# Notebook: nanobody variants against a Desulfovibrio anti-sigma factor antagonist

A serine at the start of a helix marked the centre of the site studied here. The target was an anti-sigma factor antagonist from Desulfovibrio, or possibly one domain of it; in this protein family, phosphorylation of a conserved serine typically controls partner binding. The binder was a nanobody of 114 residues, and both chains were numbered sequentially from their first residue, not by an antibody scheme.

Every structure and every outcome below came from a prediction model; nothing was measured at the bench.

Target sequence: MMSTRQIWKAEQQGSAIALSGEIDYTVTTQVRSYLLEQAGQGTGAMSLHLGELEYLDSSGLAVLIELRRVLMQAGRSLTVTAVSAQVRKIFNLTQVGQLFGV

Starting nanobody: QVQLQESGGGLVQAGGSLRLSCAASGSNVRHALMGWYRQAPGKQREFVAISIDDVTLYAGSVKGRFTISRDNAKNTVYLQMNSLEPEDTAVYYCNVILGSGNYWGQGTQVTVSA

Folding the sequences together gives this model.
């Protein structure tokens, strides 16, 4: 499968990883691989900043739930430090936002 | 648009089992978040289980007793409920979140007698 233009970005912001753009099912494999690789390179709590993430659908939410589970199995935690309005909406609809401290 | 039809509810004795089904139509839900929520009389609707791709999550009160699964070929999600207790008595609702859409079924009654 040929890559299309990337619609999401990740960058280090201090000790946190900031995600921006749009995360939907078309890119979740890439996002999953990136986040799990970053988790494997660190120890302790992992922080995500989602304030600039303009769109997150159910597939993207699944990646976050999986990342949290993987970290917890290693005795670590996942914290979401900020969310956009759209991301807050999906967390409220699913009632799982408290898993991430939001 | 997605339409949801739950089935499989009913009356069962404590310790028994039920399997709920939720068939989706109108769109393919392969990549949707599908879940089960329940509402007992006089209480708020509460989270029971969700499934998205290969990921599952359960409420603590049902973990180990309930299993969510899906059959993408039938566009259907299931909730296998084992070791049922009277406290599991509620209307159970299927939920699908697909893209920005949020869809609910009509609910199916589960009643667990002592």
């Amino acid at each position: 499968m040929m890559s299309t233009r990337q619609i999401w970005k990740a960058e280090q912001q201090g000790s946190a990883i900031a995600l921006s753009g749009e995360i939907d099912y078309t890119v979740t494999t890439q996002v999953r691989s990136y986040l799990l690789e970053q988790a494997g390179q660190g120890t302790g709590a992992m922080s995500l900043h989602l304030g600039e993430l303009e769109y997150l659908d159910s597939s993207g939410l699944a990646v976050l739930i999986e990342l949290r589970r993987v970290l917890m199995q290693a005795g670590r935690s996942l914290t979401v430090t900020a969310v956009s309005a759209q991301v807050r909406k999906i967390f409220n609809l699913t009632q799982v936002g408290q898993l991430f401290g939001v | 648009q997605v339409q949801l039809q739950e089935s499989g509810g009913g009356l069962v004795q404590a310790g028994g089992s039920l399997r709920l089904s939720c068939a989706a139509s109108g769109s393919n839900v392969r990549h949707a978040l599908m879940g089960w929520y329940r509402q007992a009389p006089g209480k708020q609707r509460e989270f029971v289980a969700i499934s998205i791709d290969d990921v599952t999550l359960y409420a603590g009160s049902v973990k180990g007793r309930f299993t969510i699964s899906r059959d993408n070929a039938k566009n259907t999600v299931y909730l296998q409920m084992n070791s049922l207790e009277p406290e599991d008595t509620a209307v159970y609702y299927c939920n699908v979140i697909l893209g920005s859409g949020n869809y609910w079924g009509q609910g199916t009654q589960v009643t667990v007698s002592a």

The serine was Ser58. Beyond it, the target's helix presented Leu61, Ala62 and Ile65, a largely nonpolar strip, with the charged residues Glu66, Arg68 and Arg69 nearby. A second patch ran through Leu93, Thr94, Gln95, Val96 and Leu99, and a loop supplied Tyr55 and Asp57.

In the starting design, the backbones of His31, Leu33 and Ile97 hydrogen-bonded to Ser58. Ile52 and Val55 lay along the helix, Leu57 met Leu99, and Asn102 met Leu93. From the framework, the Tyr37 side chain hydrogen-bonded to the backbone of Thr94. This design was the first incumbent, and each variant was compared with the incumbent of its moment.

## G99A

In the G99A variant, predicted recognition of the target was poorer, and the incumbent stayed. Gly99, in CDR3, had only grazed the target's Tyr55 and Asp57. With Ala99 the model gave no placement it trusted, so no new contacts could be read. Even a methyl group may have been unwelcome in this tight spot.

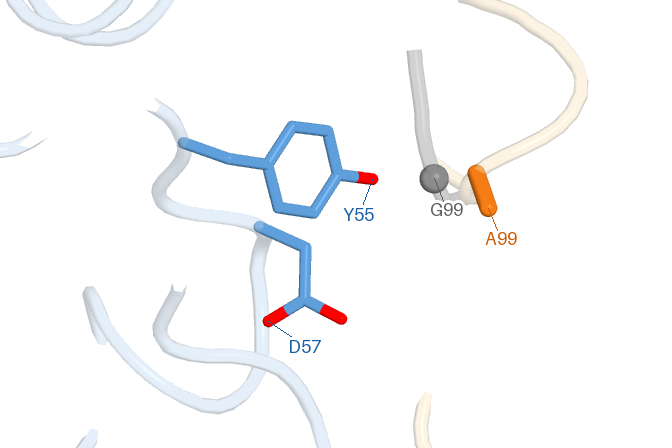
Close-up of G99A near the target's Tyr55 and Asp57, with the old side chain in gray, the new one in orange and the target in blue. In every panel, a dashed line is a polar contact in that particular model; some don't hold up in repeat predictions, and the text doesn't count them.

## L33V

Relative to the incumbent, L33V made the nanobody a poorer predicted binder, and it was not kept. Leu33, in CDR1, had rested against the target's Ser58 while its backbone hydrogen-bonded to the same residue. The pose with Val33 was too uncertain to interpret. Valine is shorter than leucine, so it probably filled the space less well.

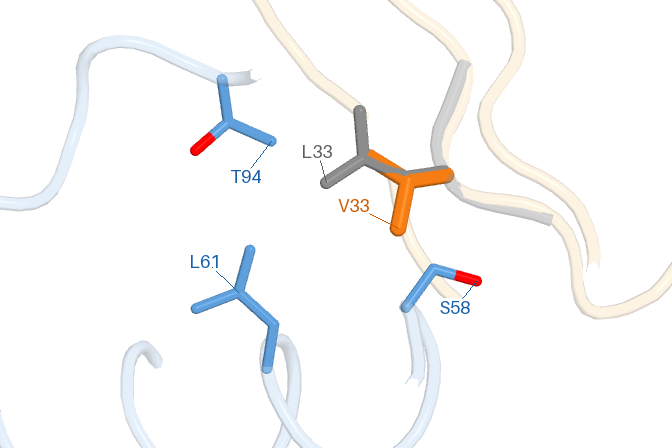
Close-up of L33V with the target's Ser58, Leu61 and Thr94.

## L57W + I97D

L57W + I97D left the nanobody's modelled hold on the target looser, and the incumbent stood. Leu57, in CDR2, had met the target's Leu99; Ile97, in CDR3, had offered a backbone hydrogen bond to Ser58. Neither contact could be traced in a reliable pose afterwards. Tryptophan added bulk and aspartate added charge, and either could have done harm; the pair does not say which.

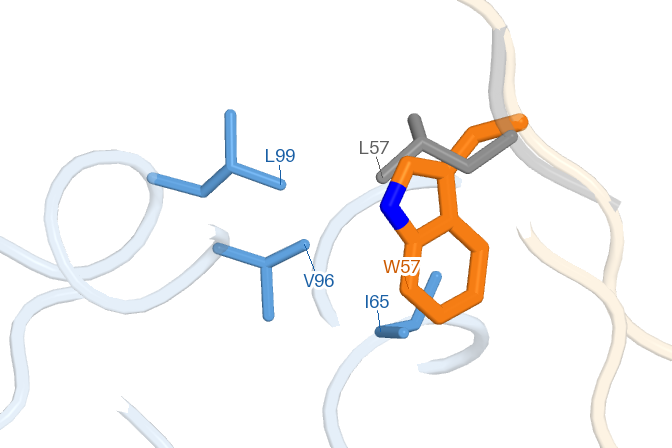
Close-up of L57W with the target's Ile65, Val96 and Leu99.

## L57F

In the L57F variant, recognition was again predicted to be poorer, and the substitution was dropped. Here position 57 was tested alone. Leu57's packing against the target's Leu99 gave way to a phenylalanine that the model could not place with confidence. The likely problem was the larger, flat ring, since phenylalanine is as nonpolar as the patch it faced.

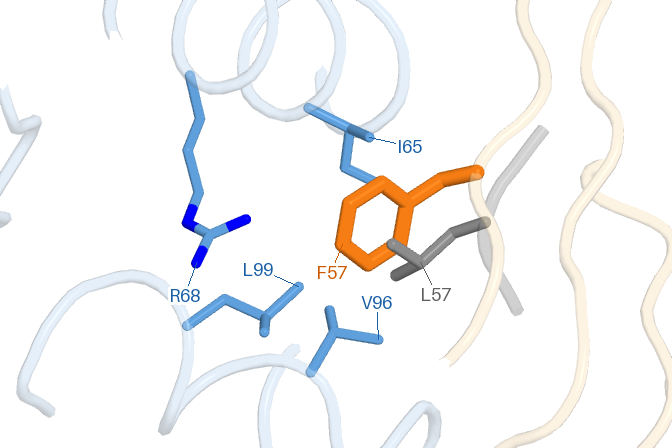
Close-up of L57F with the target's Ile65, Arg68, Val96 and Leu99.

## I52Q

Relative to the incumbent, I52Q was computed to give a poorer binder, and Ile52 was retained. This CDR2 side chain had lain against the target's Ser58 and Ala62. No dependable contacts were left to describe for Gln52. A polar amide probably paid a cost for being buried beside the nonpolar Ala62.

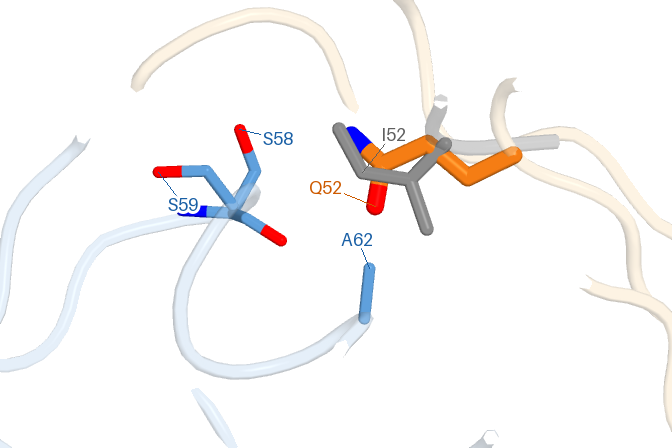
Close-up of I52Q with the target's Ser58, Ser59 and Ala62.

## A32L + L57I

A32L + L57I left the predicted grip on the target looser, so neither substitution was carried forward. Ala32, in CDR1, had lightly touched the target's Ser58, and Leu57 had packed on Leu99. The variant's pose was not trustworthy at either position. Isoleucine matches leucine in size but branches differently, which may have mattered at 57; the enlarged residue 32 could equally have been at fault.

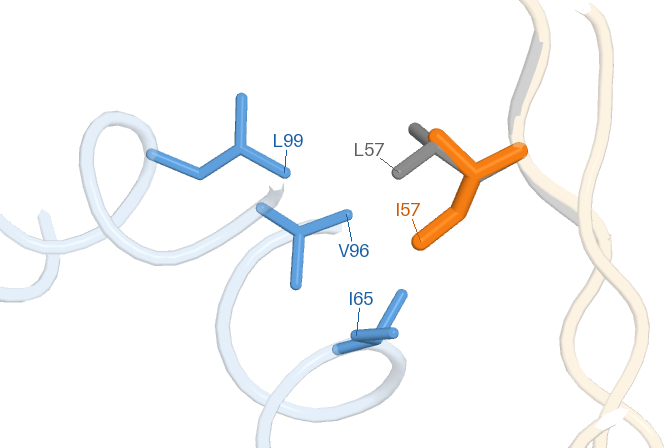
Close-up of L57I with the target's Ile65, Val96 and Leu99.

## L57Y

In the L57Y variant, predicted recognition was poorer, and Leu57 remained in the incumbent. Its contact with the target's Leu99 had no confident replacement once tyrosine was introduced. As with phenylalanine, a broad ring seemed a poor substitute for leucine's compact shape, and tyrosine also brought a polar hydroxyl to a nonpolar patch.

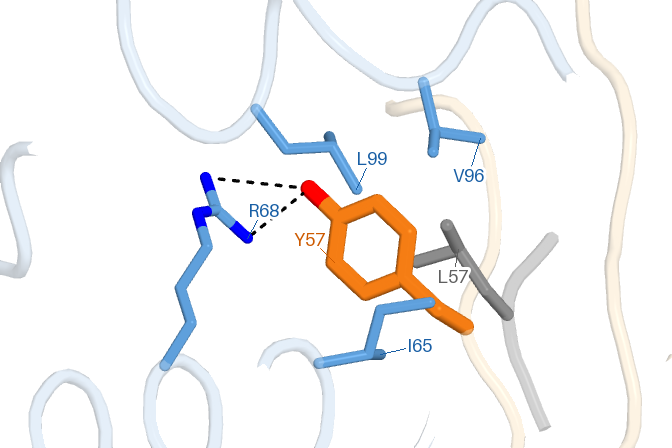
Close-up of L57Y with the target's Ile65, Arg68, Val96 and Leu99.

## D53G

Relative to the incumbent, D53G made a poorer binder by prediction, and it was set aside. Asp53, in CDR2, had made only slight contact with the target's Ser59 and Ala62. Gly53 removed both the charge and the side chain, and the model lost its certainty about the pose. Such slight contacts do not explain the decline.

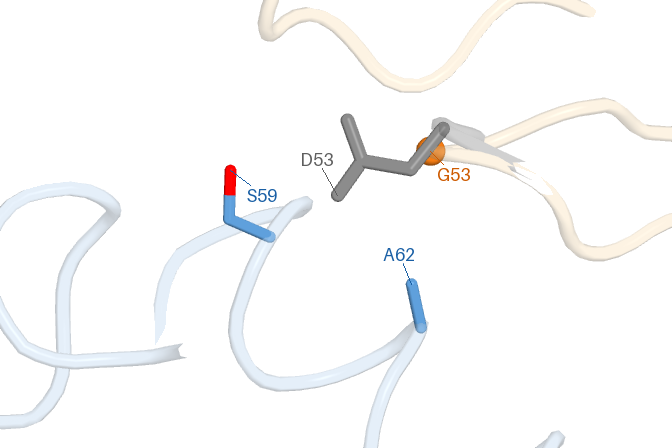
Close-up of D53G with the target's Ser59 and Ala62.

## D54G

D54G left the expected hold on the target looser, and the incumbent was unchanged. Asp54, the next CDR2 residue, had no lasting contact with the target to lose. Gly54 also came without a settled pose. Glycine can loosen a loop, which might have mattered here, but the contacts themselves offer no explanation.

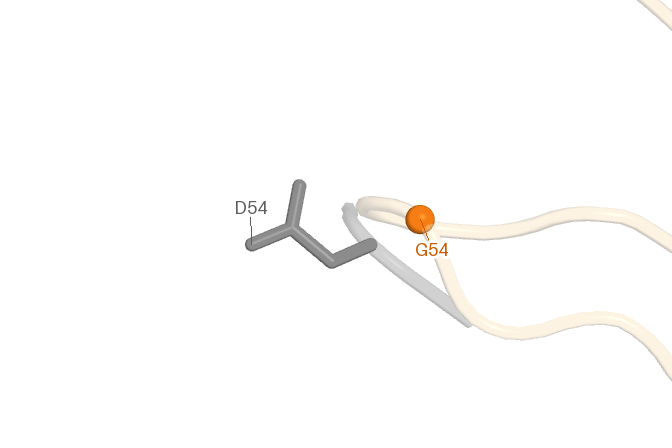
Close-up of D54G, with no target residue near enough to be drawn.

## R30E + I52L

In the R30E + I52L variant, recognition was predicted to be poorer, and both substitutions were left behind. Arg30, in CDR1, had made no steady contact with the target, whereas Ile52 had packed on Ser58 and Ala62. Neither new side chain could be placed reliably. Leucine kept the nonpolar character of position 52, so a change of shape there may have contributed, but the reversed charge at 30 was not ruled out.

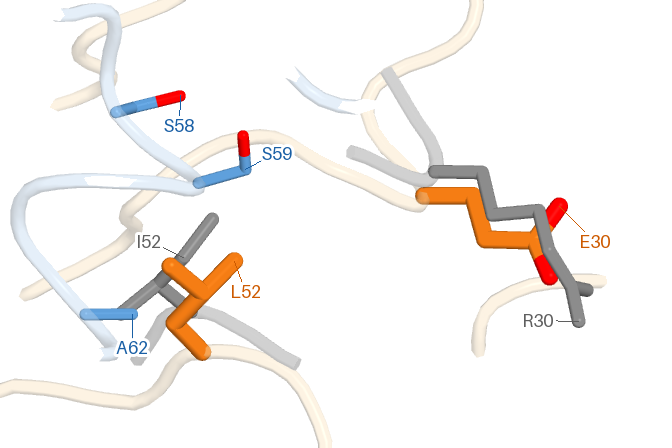
Close-up of I52L and R30E with the target's Ser58, Ser59 and Ala62.

## I50F

Relative to the incumbent, I50F gave a poorer binder in the model, and Ile50 was kept. This CDR2 residue had only skimmed the target's Val96. With Phe50 the predicted arrangement became unclear. The bigger aromatic ring probably needed more room than the site allowed.

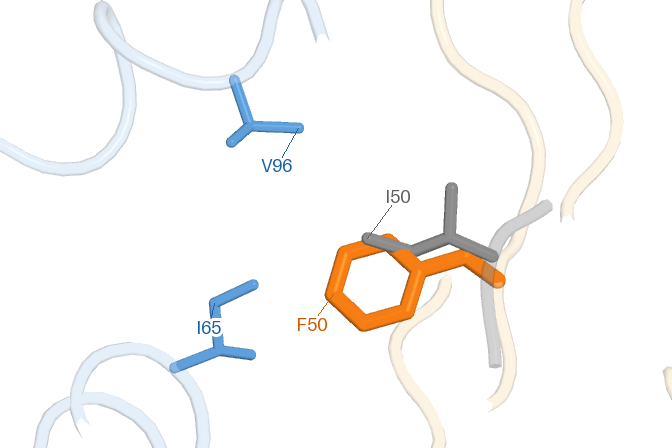
Close-up of I50F with the target's Ile65 and Val96.

## I52L + S100T

I52L + S100T left the modelled hold on the target looser, and the incumbent continued. Ile52 had packed on the target's Ser58 and Ala62; Ser100, in CDR3, had brushed Tyr55. Contacts for Leu52 and Thr100 could not be assigned with any assurance. Leucine's shape again may have suited position 52 poorly, but the threonine was never separated from it.

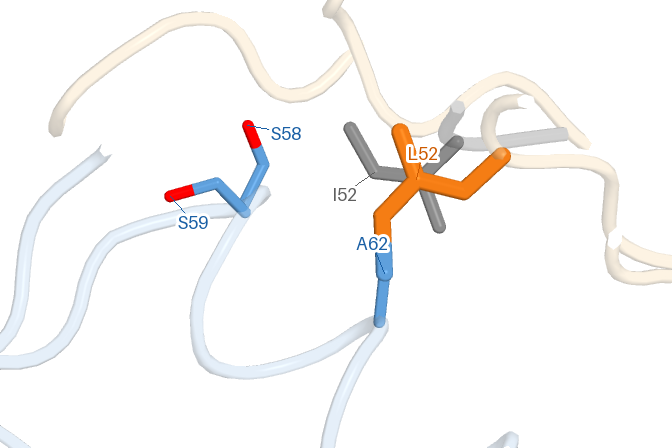
Close-up of I52L with the target's Ser58, Ser59 and Ala62.

## V55N

In the V55N variant, predicted recognition of the target was far better, and Asn55 was carried forward in a new incumbent. Val55, in CDR2, had packed on the target's Ile65 and Glu66, and Asn55 packed on the same two residues. Elsewhere, Ile50 now packed on Thr94 and Ile97 on Leu93. A polar amide was probably more at home than valine beside charged Glu66.

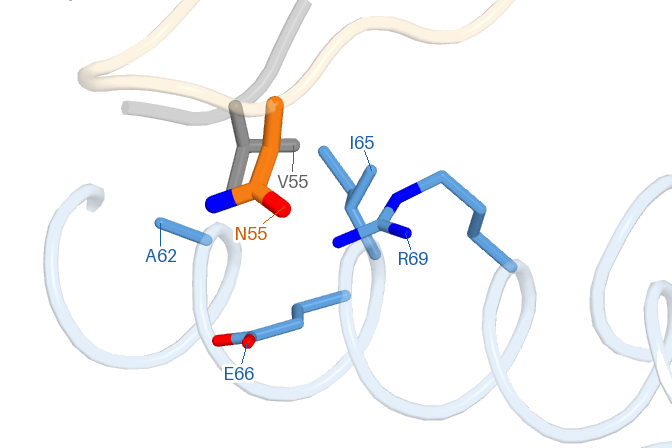
Close-up of V55N with the target's Ala62, Ile65, Glu66 and Arg69.

## I52V + I97L

Relative to the incumbent, I52V + I97L made a better predicted binder, and both substitutions were carried forward. In CDR2, position 52 exchanged contact with the target's Ser58 and Ala62 for contact with Ala62 and Ile65. In CDR3, residue 97 moved from Leu93 to Ser58, with a backbone hydrogen bond to that serine. Gly99's backbone also gained hydrogen bonds to Ser58, including one to its backbone. Leu33 shifted from Ser58 to Leu61, while Ile50 lost Thr94. Both new side chains stayed nonpolar, which suited the strip, but the gain belongs to the pair.

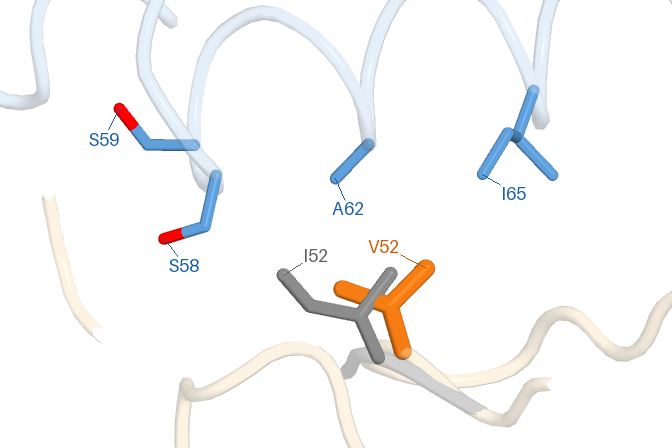
Close-up of I52V with the target's Ser58, Ser59, Ala62 and Ile65.

## R30E

R30E left the predicted hold on the target about as it was, and the incumbent kept Arg30. Neither the arginine nor the glutamate in CDR1 made steady contact with the target. Even a full reversal of charge therefore probably had little to act on.

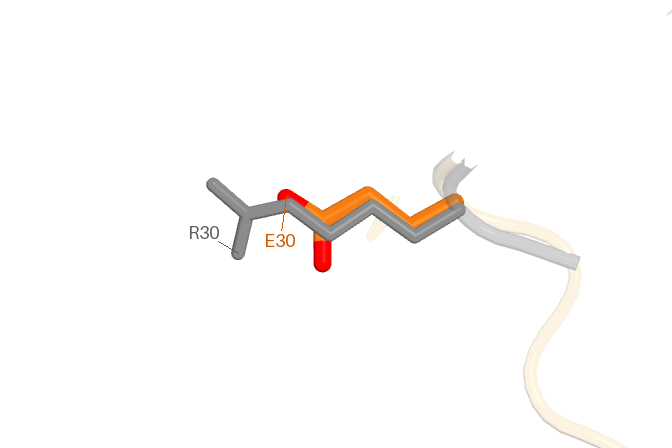
Close-up of R30E, with no target residue near enough to be drawn.

## G99Y + N102D

In the G99Y + N102D variant, recognition was predicted to be far poorer, and the incumbent held. Gly99's backbone had been hydrogen-bonded to the target's Ser58, and Asn102 had lightly touched Leu93. The model could not confidently rebuild either CDR3 contact. Tyrosine's bulk probably crowded the place where glycine had fitted, though the new negative charge at 102 may have shared the blame.

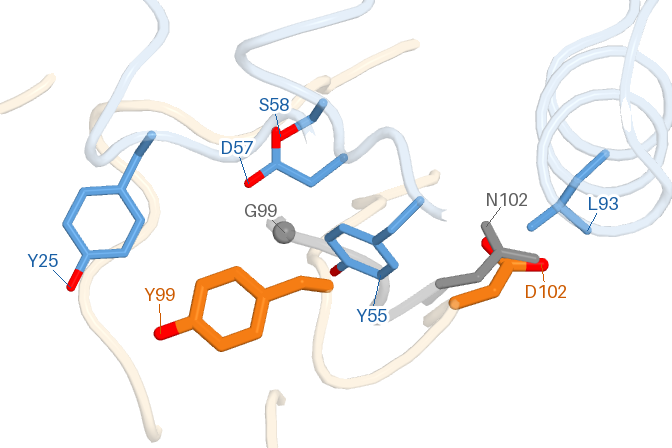
Close-up of G99Y and N102D with the target's Tyr25, Tyr55, Asp57, Ser58 and Leu93.

## L33D + N55K

Relative to the incumbent, L33D + N55K made a far poorer binder by prediction, and neither was kept. Leu33 had packed on the target's Leu61. Asn55 had packed on Ile65 and Glu66 and hydrogen-bonded to Arg69. No firm pose survived the double substitution. Aspartate put charge against a nonpolar residue, and lysine put positive charge near Arg69; their separate costs are unknown.

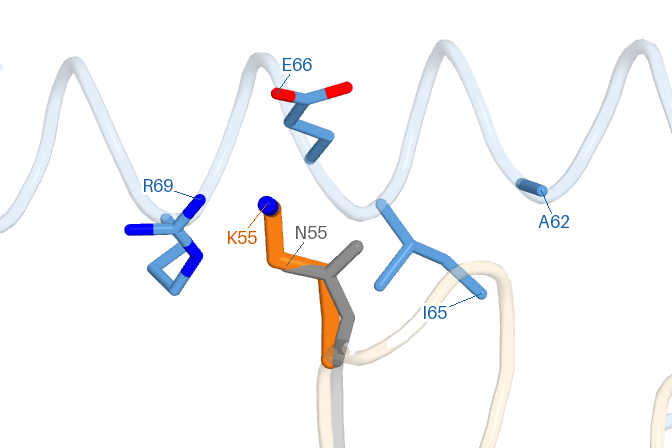
Close-up of N55K with the target's Ala62, Ile65, Glu66 and Arg69.

## S100V

S100V left the nanobody's predicted hold on the target tighter, and Val100 was carried forward. Ser100, in CDR3, had barely reached the target's Tyr55 and Asp57, while Val100 packed against both. The larger, nonpolar side chain probably gained most from the face of Tyr55.

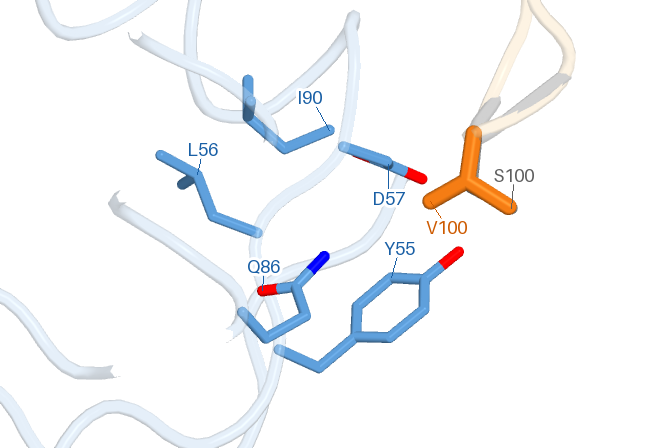
Close-up of S100V with the target's Tyr55, Leu56, Asp57, Gln86 and Ile90.

## A32Y + T56Q

In the A32Y + T56Q variant, predicted recognition was essentially intact, and the incumbent stayed. Neither original residue had steady contact with the target. Tyr32, in CDR1, only touched Ser58 in passing, and Gln56, in CDR2, found nothing lasting. Leu33 regained packing on Ser58, but Leu97 lost its backbone hydrogen bond there; these changes may have offset each other.

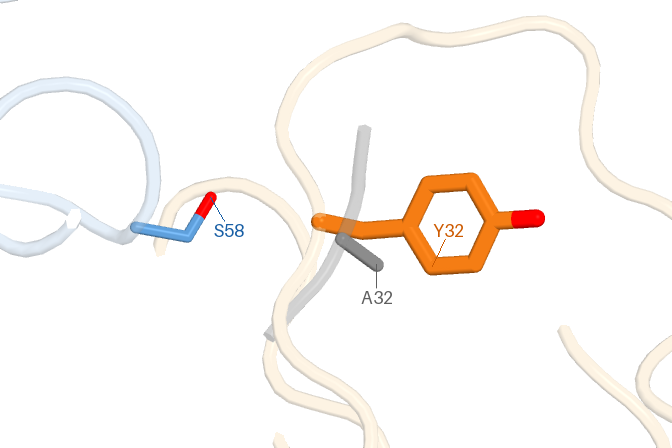
Close-up of A32Y with the target's Ser58.

## The final design

The best design was the S100V variant, which combined V55N, I52V, I97L and S100V. It was predicted to bind far better than the starting nanobody, with a confidently modelled interface.

Final nanobody: QVQLQESGGGLVQAGGSLRLSCAASGSNVRHALMGWYRQAPGKQREFVAISVDDNTLYAGSVKGRFTISRDNAKNTVYLQMNSLEPEDTAVYYCNVLLGVGNYWGQGTQVTVSA

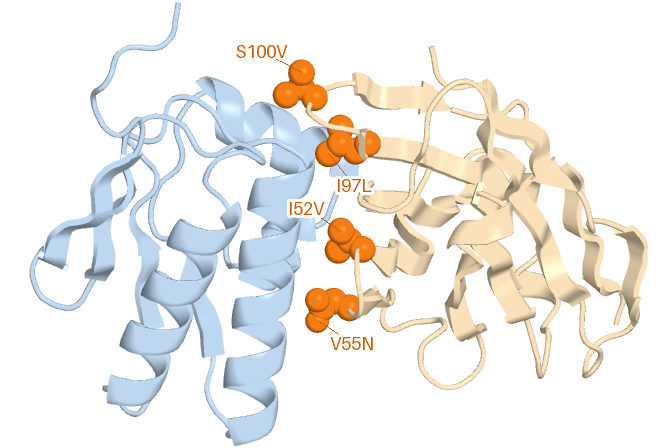
The whole final complex, with the target in pale blue, the binder in pale orange and the side chains that differ from the start as orange spheres.

## What this target wants from a binder

The predictions favored a nonpolar CDR2 surface against the target's helix, with one polar position at its edge. At 52, valine did well alongside I97L, glutamine did poorly, and leucine appeared only in losing pairs. At 55, asparagine clearly beat valine; in the final model it met Ile65 and Glu66 and hydrogen-bonded to Arg69. Lysine there remains doubtful, because it was tried only with L33D.

Position 57 favored leucine, which finally packed on Ile65, Val96 and Leu99. Phenylalanine and tyrosine each fared worse alone, while tryptophan and isoleucine did so in pairs. Position 33 also favored leucine: valine was poorer, and aspartate failed in company.

Around Ser58, the predictions favored CDR3 backbone hydrogen bonds from Leu97 and Gly99. Glycine is the safest choice at 99, since alanine was poorer alone and tyrosine much poorer in a pair. At 100, valine's contact with Tyr55 and Asp57 was preferred to serine's fainter touch. The framework helped as well: Tyr37's side chain hydrogen-bonded to the backbone of Thr94, and the backbones of Arg45 and Phe47 hydrogen-bonded to Gln95.

The things to avoid are extra bulk at 50, 57 and 99, and polar or charged groups facing the nonpolar strip. Lack of contact did not guarantee freedom: R30E was neutral in the later design, yet D54G was poorer in the starting one for reasons the contacts do not show.